# Reading a nanobody interface on an OmpA family protein

The target is an OmpA family protein from Paraburkholderia, and its sequence here may cover just one domain. The binder is a nanobody of 115 residues.

Target: MKGIRQLHINGYTDRLGSDAYNQQLSLQRAQTVREYLRNHGVTLPITAQGYGKANPLAECPRKKRDELVQCLAPNRRVEIDFVRDQG

Starting nanobody: QVQLQESGGGLVQPGGSLRLSCAASGSISNIIAMGWYRQPPGKQREWVATILSNGSTFYADSVKGRFAISRDNAKNTVYLQMNDLKPEDTAVYYCNAISATSFSWGQGTQVTVSS

Predicted starting complex, target first:
């Protein structure tokens, strides 16, 4: 990877469930992605962190219970931060 | 879940070229990486190439310089351009994808390199 010195894998959940459950789930998601990347040719240093329900992409304030889980799906994600060398 | 459909395989002579396609559908939001594996006759599946969401690419040593992976985000499709093909490249080629919530494989497409 040109100009990239490491990757940060950041896991997130929706707001449903306990904070402890969401912290563990978000970390588990990030770790799974990290192991996939390591097994698929990525040789850069990779950190994996879970942030639970932080930084939601969708708020879904007025959804019925049945529709809420689907509406919150964008929050159940992993993000990759690409740490670059200074120019 | 994510559904993957490969296409573009076939019979080609040594030194020839093929372009494989892998179209993703279903729950495709937040796909982190997509890639290609291959399974040669009588051998275990082996990794070929990976493309990350930012466009970064990685290759197995055996294909580096001959194969190029690319992605069309508008079509949610990943391509594998295979040049200077050799008989050793004969295999079923599988696309895969990983997201925060799923890990998916396609059905495979046969590539045969023979004179």

The site on the target spans helices (Arg29, Thr32, Val33, Tyr36, Leu37, Asn39), strands (Arg77, Val78, Ile80, Phe82) and loops (Met1, His40, Gly41, Val42, Arg76). Numbering runs sequentially along each chain, without an antibody numbering scheme.

Every structure and change in binding here is a computed prediction, not a laboratory observation. Each step makes substitutions in the best design so far and is compared with it. That is initially the starting nanobody, which the model cannot place reliably on the target.

## Step 1: G35H and F58I

Q: Are G35H and F58I bad news for predicted binding?

A: Yes, predicted binding weakens. The binder gains an imidazole ring in CDR1 and swaps an aromatic ring for a branched chain in CDR2. Neither version docks convincingly, so contacts cannot say why.

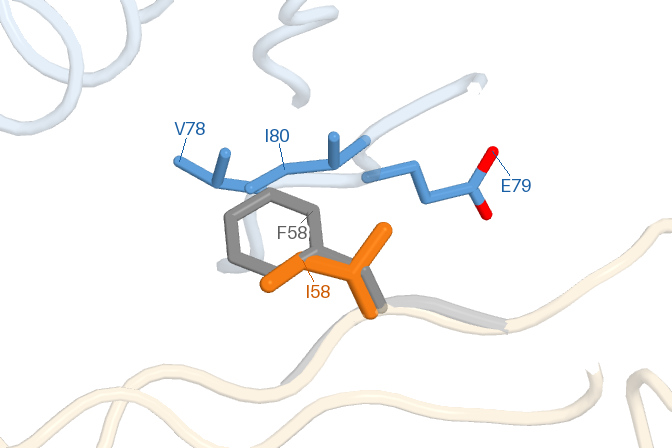
F58I near target Val78, Glu79 and Ile80, with the old binder laid onto the new pose; close-ups show old side chains gray, new ones orange and target residues blue. Only one of the repeated predictions is pictured each time, with dashes for its possible hydrogen bonds; a bond that most other predictions lack is treated as absent in the text.

## Step 2: T50E and N54D

Q: Does the T50E and N54D version improve on the start?

A: No, predicted binding declines. Both substitutions put negative charge into CDR2. Carboxylates are costly to bury without partners, but with no dependable pose that explanation is a guess.

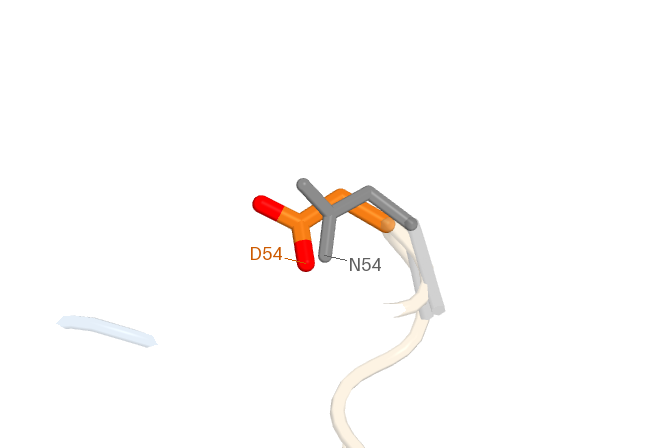
N54D, with the old binder laid onto the new pose and no target residue close enough to draw.

## Step 3: S56R and F58Y

Q: What do S56R and F58Y do to affinity?

A: Computed affinity decreases. CDR2 acquires a long, positive side chain and a hydroxyl on its aromatic ring. Both can form hydrogen bonds, yet the binder's placement stays uncertain.

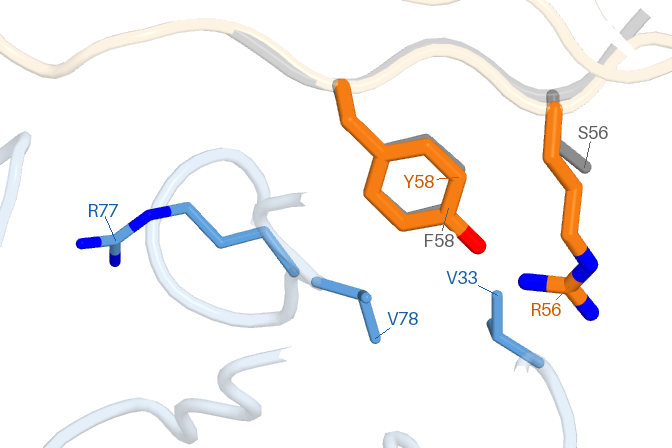
F58Y and S56R near target Val33, Arg77 and Val78, with the old binder laid onto the new pose.

## Step 4: I32M and F58V

Q: Does the I32M and F58V variant bind more tightly?

A: No, modelled binding is weaker. Both positions stay hydrophobic, with a more flexible chain in CDR1 and a smaller one in CDR2. There are still no trustworthy contacts to interpret.

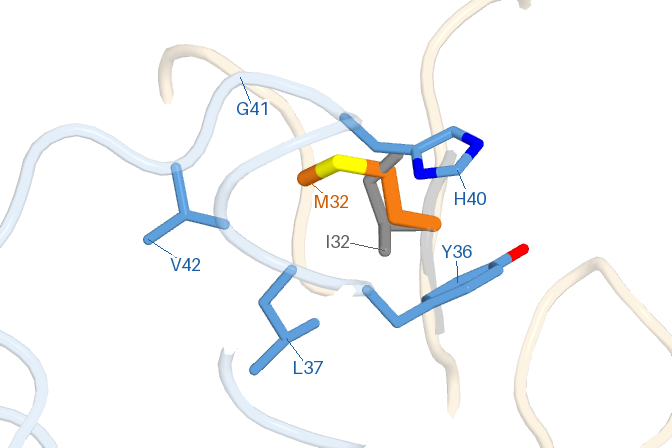
I32M near target Tyr36, Leu37 and His40, with the old binder laid onto the new pose.

## Step 5: G35R and I98L

Q: Do G35R and I98L raise, lower or preserve binding?

A: They lower it, in the prediction. One puts a large charged group where CDR1 had no side chain, and the other moves a branch point in CDR3. The pose remains unresolved, as does the cause.

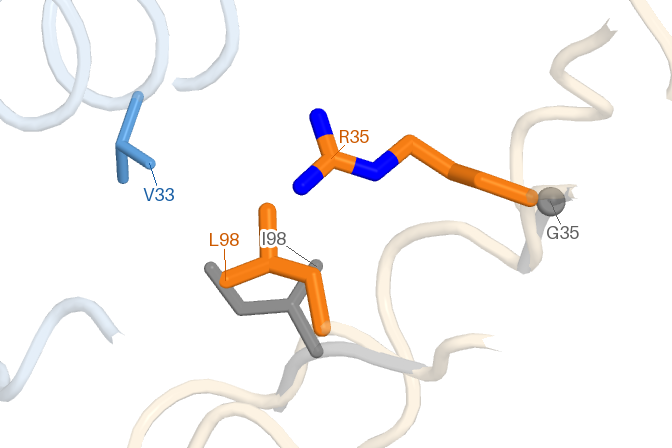
I98L and G35R near target Val33, with the old binder laid onto the new pose.

## Step 6: F58P and A100P

Q: Do F58P and A100P spell trouble for binding?

A: Yes, the prediction worsens. Prolines in CDR2 and CDR3 restrict the backbone and remove its hydrogen-bond donor at each position. That could distort the loops, though no reliable complex shows it.

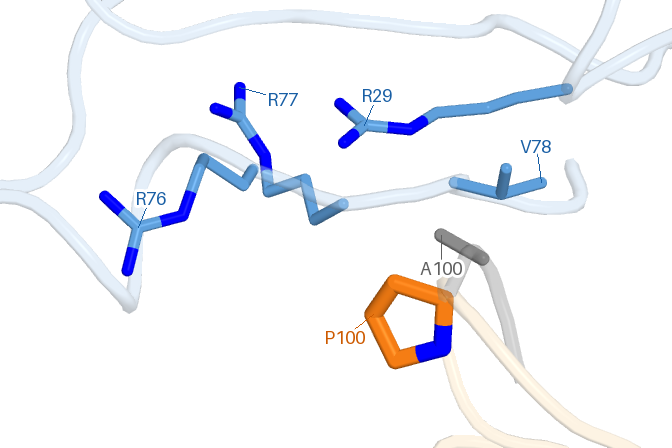
A100P near target Arg29, Arg76, Arg77 and Val78.

## Step 7: G35D and F103W

Q: Is binding improved in the G35D and F103W version?

A: No, computed binding declines. CDR1 gains an acid and CDR3 a larger ring, without settling the pose. All three replacements for binder Gly35 have lost ground, though always alongside another substitution.

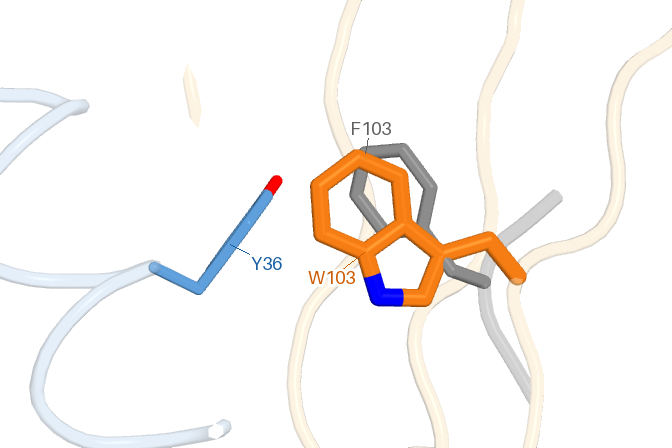
F103W near target Tyr36.

## Step 8: A33D and S56R

Q: How do A33D and S56R affect affinity?

A: Predicted affinity decreases. Small side chains give way to a negative charge in CDR1 and a positive one in CDR2. No credible docking emerges to explain it, and the starting design stays in place.

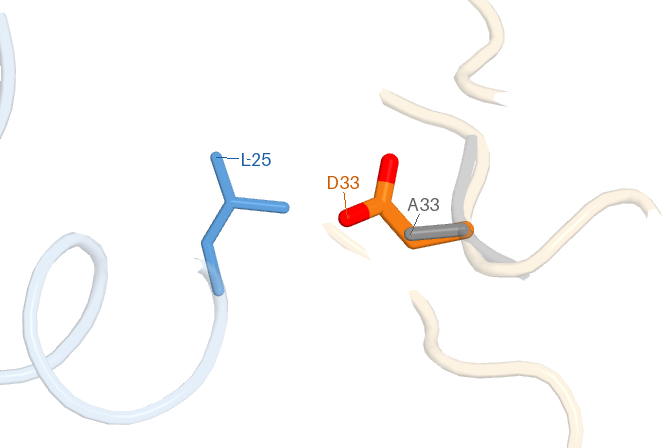
A33D near target Leu25, with the old binder laid onto the new pose.

## Step 9: A100S and S102G

Q: Does the A100S and S102G variant hold the target more tightly?

A: Yes, it is predicted to, and a credible pose now appears. In CDR3, binder Ser100 rests against target Arg77, while binder Gly102 makes no lasting contact.

A small polar side chain plausibly suits an arginine neighbor, and glycine may let the loop bend into place. Their contributions cannot be separated, and both carry forward.

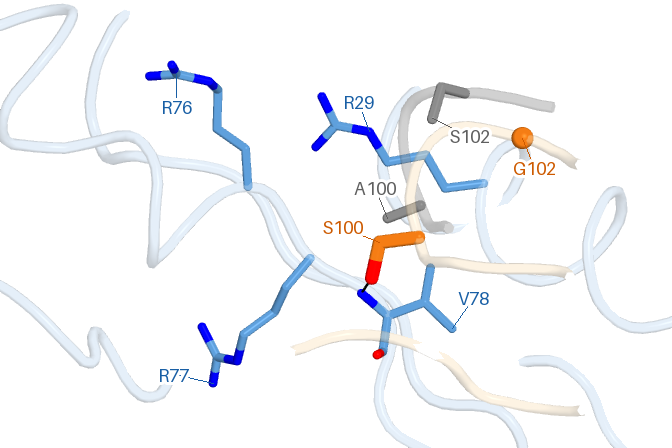
A100S and S102G near target Arg29, Arg76, Arg77 and Val78.

## Step 10: F58H and I98F

Q: Do F58H and I98F strengthen, weaken or preserve binding?

A: They strengthen predicted binding greatly. In CDR2, Phe58 lay against target Gly41 and Val42. His58 keeps those contacts, reaches target Met1 and hydrogen-bonds to the Gly41 backbone, which a phenyl ring cannot do. In CDR3, Ile98 touched only target Tyr36, whereas Phe98 also covers Thr32 and Val33. Its broad ring seems suited to this helix face.

Elsewhere, binder Ala33, Leu52 and Ser56 pick up target Tyr36, Leu37 and Met1, respectively. Binder Ile32 loses target Ile80, and framework Trp47 loses its contact with target Gly41 and its hydrogen bond to the target's His40 backbone. Both substitutions are kept and share the credit.

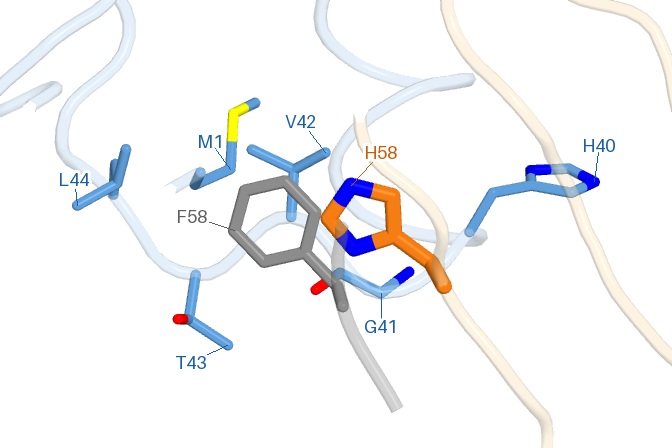
F58H near target Met1, His40, Gly41 and Val42.

## Step 11: A33R and S56R

Q: Are A33R and S56R bad news for the binder?

A: Yes, predicted binding falls sharply, and the model can no longer place the binder reliably. Binder Ala33 sat against target Tyr36, and binder Ser56 against target Met1. Long, charged arginines probably crowd one or both spots.

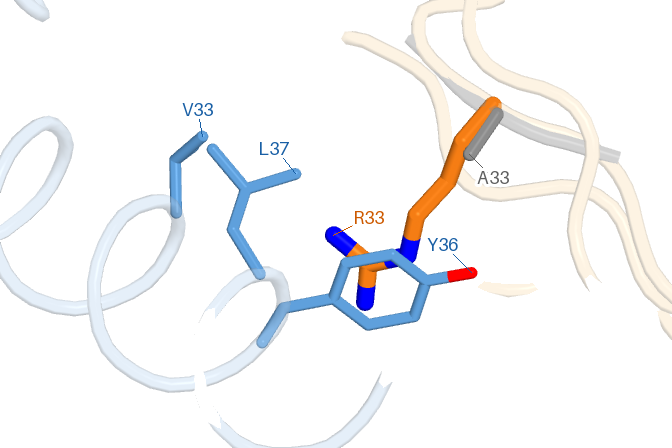
A33R near target Val33, Tyr36 and Leu37, with the variant laid onto the earlier design's pose.

## Step 12: L52F and F98W

Q: Does the L52F and F98W version improve on the best design so far?

A: No, modelled binding declines steeply and the pose becomes uncertain. Binder Leu52 in CDR2 met target Leu37, while binder Phe98 covered target Thr32, Val33 and Tyr36. Both replacements are hydrophobic but larger, suggesting limited room along the helix.

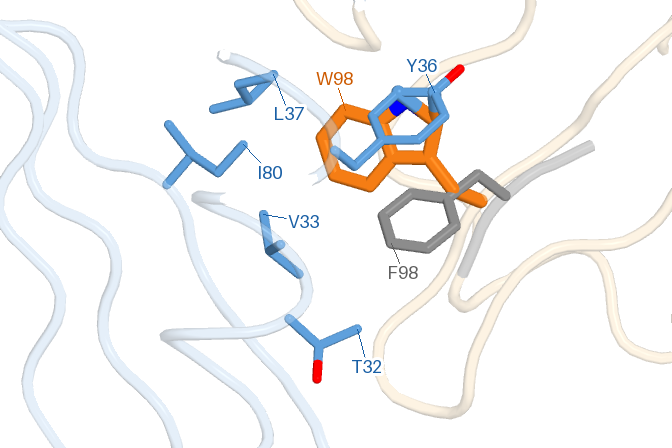
F98W near target Thr32, Val33, Tyr36, Leu37 and Ile80.

## Step 13: S56L and S100A

Q: What is the effect of S56L and S100A on affinity?

A: Computed affinity drops heavily, and no dependable pose survives. Binder Ser56 touched target Met1, and binder Ser100, in the best design so far, target Val78. Both hydroxyls disappear and position 56 grows bulkier; this step alone cannot say which change matters.

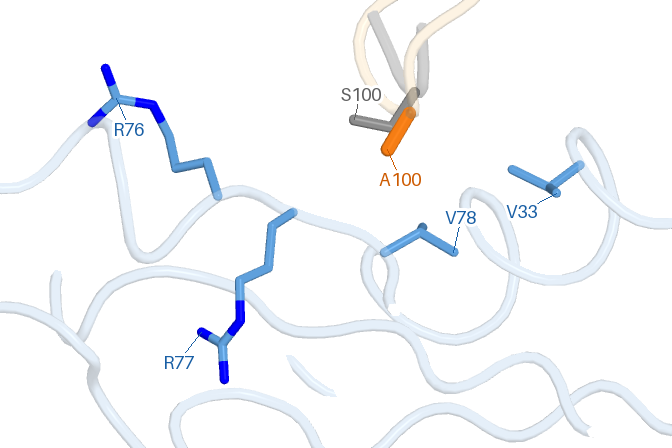
S100A near target Val33, Arg76, Arg77 and Val78.

## Step 14: I32L and S53V

Q: Does the I32L and S53V variant bind more tightly?

A: Yes, predicted binding is tighter. In CDR1, Ile32 reached only target Val33, while Leu32 also meets Val78 and Ile80. Branching farther from the backbone appears to help it bridge helix and strand.

In CDR2, Ser53 only grazed target Phe82, but Val53 sits firmly against it, a natural pairing of nonpolar groups. Both substitutions join the best design so far.

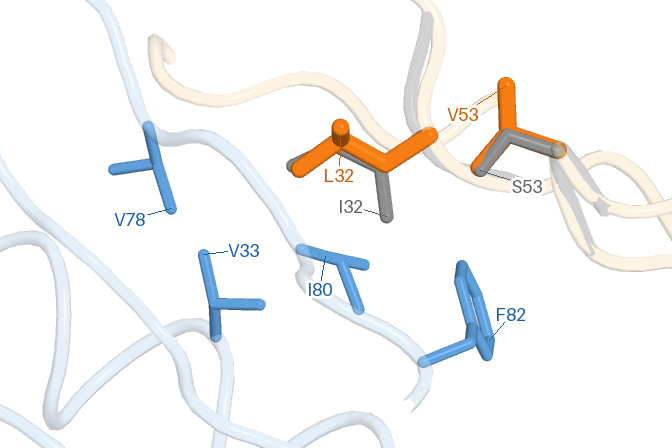
I32L and S53V near target Val33, Val78, Ile80 and Phe82.

## Step 15: S100A and T101P

Q: Do S100A and T101P raise, lower or preserve binding?

A: They roughly preserve predicted binding, and neither is adopted. Binder Ser100 now touches target Arg77 and Val78, while Ala100 keeps only Val78. Binder position 101 has no persistent contact as either threonine or proline.

The serine hydroxyl thus looks dispensable here. That casts suspicion on S56L in step 13, although the surrounding sequence differs.

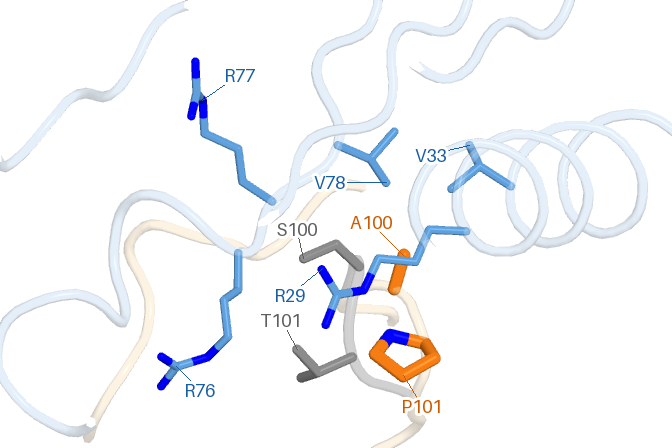
S100A and T101P near target Arg29, Val33, Arg76, Arg77 and Val78.

## Step 16: S56M and F98L

Q: Do S56M and F98L hurt binding?

A: Yes, severely, according to the model. Binder Met56 contacts target Ile4 and Phe82 instead of Met1. Binder Leu98 retains target Val33 and Tyr36 but loses Thr32. A new hydrogen bond from binder Ser100 to the target's Val78 backbone does not compensate.

Leucine may cover the helix less well than phenylalanine, and methionine may be too long at position 56.

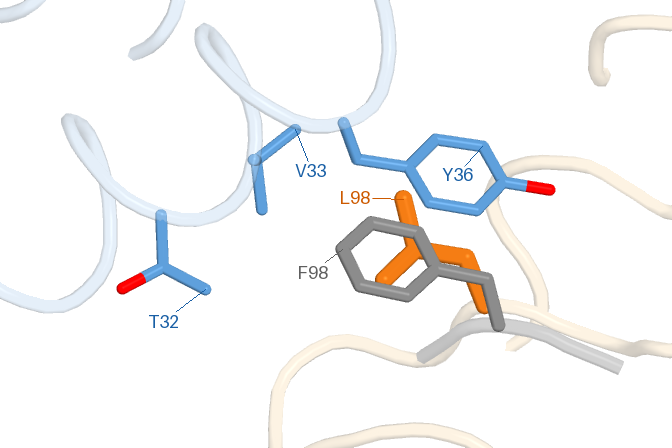
F98L near target Thr32, Val33 and Tyr36.

## Step 17: H58Y and F98Y

Q: Has binding improved in the H58Y and F98Y version?

A: No, predicted binding declines. Binder Tyr58 still lies on target Gly41 and Val42 but loses Met1 and the backbone hydrogen bond. Its hydroxyl presumably sits too far out to replace histidine's ring nitrogen. Binder Tyr98 keeps target Val33 and Tyr36 but loses Thr32, so even an added hydroxyl may disturb that fit.

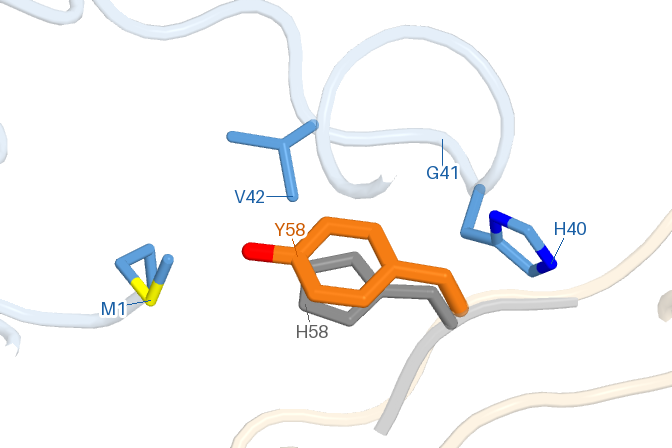
H58Y near target Met1, His40, Gly41 and Val42.

## Step 18: L32P and N54T

Q: How does affinity respond to L32P and N54T?

A: Modelled affinity decreases sharply, and the pose shifts. Binder Pro32 keeps target Val33 but lets go of Val78 and Ile80, probably lacking leucine's reach. Binder Asn54 rested on target Phe82, whereas Thr54 merely brushes it, along with Met1, Leu7 and Val42.

Framework Tyr37 and Trp47 lose target His40, including Tyr37's hydrogen bond. Binder Leu52 now meets His40, binder Val53 meets target Ile80, and binder Asn30 hydrogen-bonds to the Ile80 backbone, but these gains fall short.

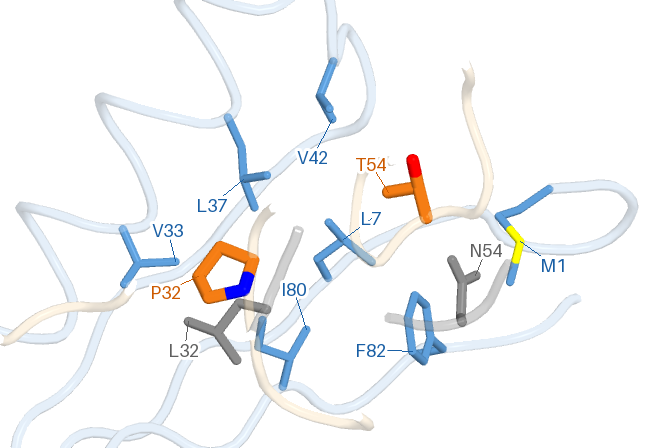
L32P and N54T near target Val33, Val42, Ile80 and Phe82.

## Step 19: L32I and H58Y

Q: Does the L32I and H58Y variant bind more tightly?

A: No, predicted binding is much weaker. Binder Ile32 touches target Val33 and Ile80 but misses Val78. Binder Tyr58 again keeps target Gly41 and Val42 while losing Met1 and the hydrogen bond. Both losses plausibly contribute, and neither is tested alone.

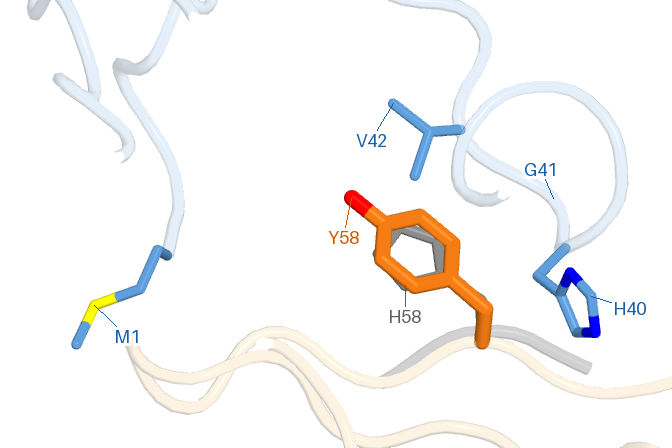
H58Y near target Met1, His40, Gly41 and Val42.

## What this target wants

The best design overall comes from step 14 and carries I32L, S53V, F58H, I98F, A100S and S102G. Its predicted binding is far better than the start's, although the modelled interface is only moderately certain.

Final nanobody: QVQLQESGGGLVQPGGSLRLSCAASGSISNILAMGWYRQPPGKQREWVATILVNGSTHYADSVKGRFAISRDNAKNTVYLQMNDLKPEDTAVYYCNAFSSTGFSWGQGTQVTVSS

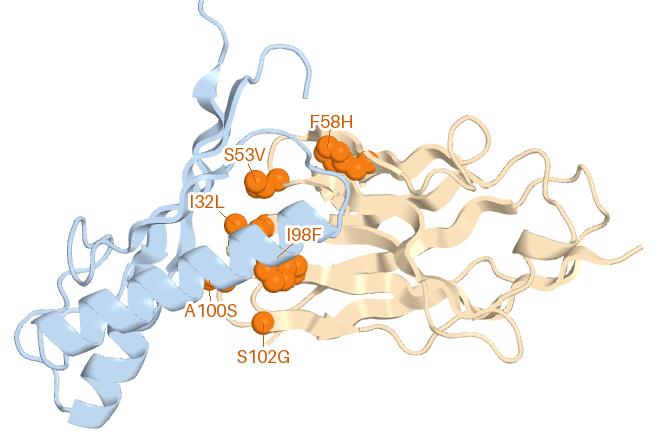
The final complex, with the target pale blue, the binder pale orange and side chains that differ from the start as orange spheres.

The predictions favor closely fitted nonpolar side chains across the target's helix and strands. Binder Phe98 covers target Thr32, Val33 and Tyr36, with binder Ala33 and Phe103 also against Tyr36 and binder Leu52 against target Leu37. Binder Leu32 links target Val33 to Val78 and Ile80, while binder Val53 and Asn54 meet target Phe82.

At the target's loop, they favor rings that can hydrogen-bond. Binder His58 bonds to the target's Gly41 backbone, and framework Tyr37 to target His40, which binder Trp47 and Thr50 also touch. Small side chains appear to suit binder position 56, beside target Met1, and position 100, beside target Arg77 and Val78.

Since every substitution comes paired, the warnings are inferences. The predictions argue against charge at binder position 33, bulk at 52 or 56, proline or isoleucine at 32, tyrosine at 58, and trading Phe98 for leucine, tyrosine or tryptophan.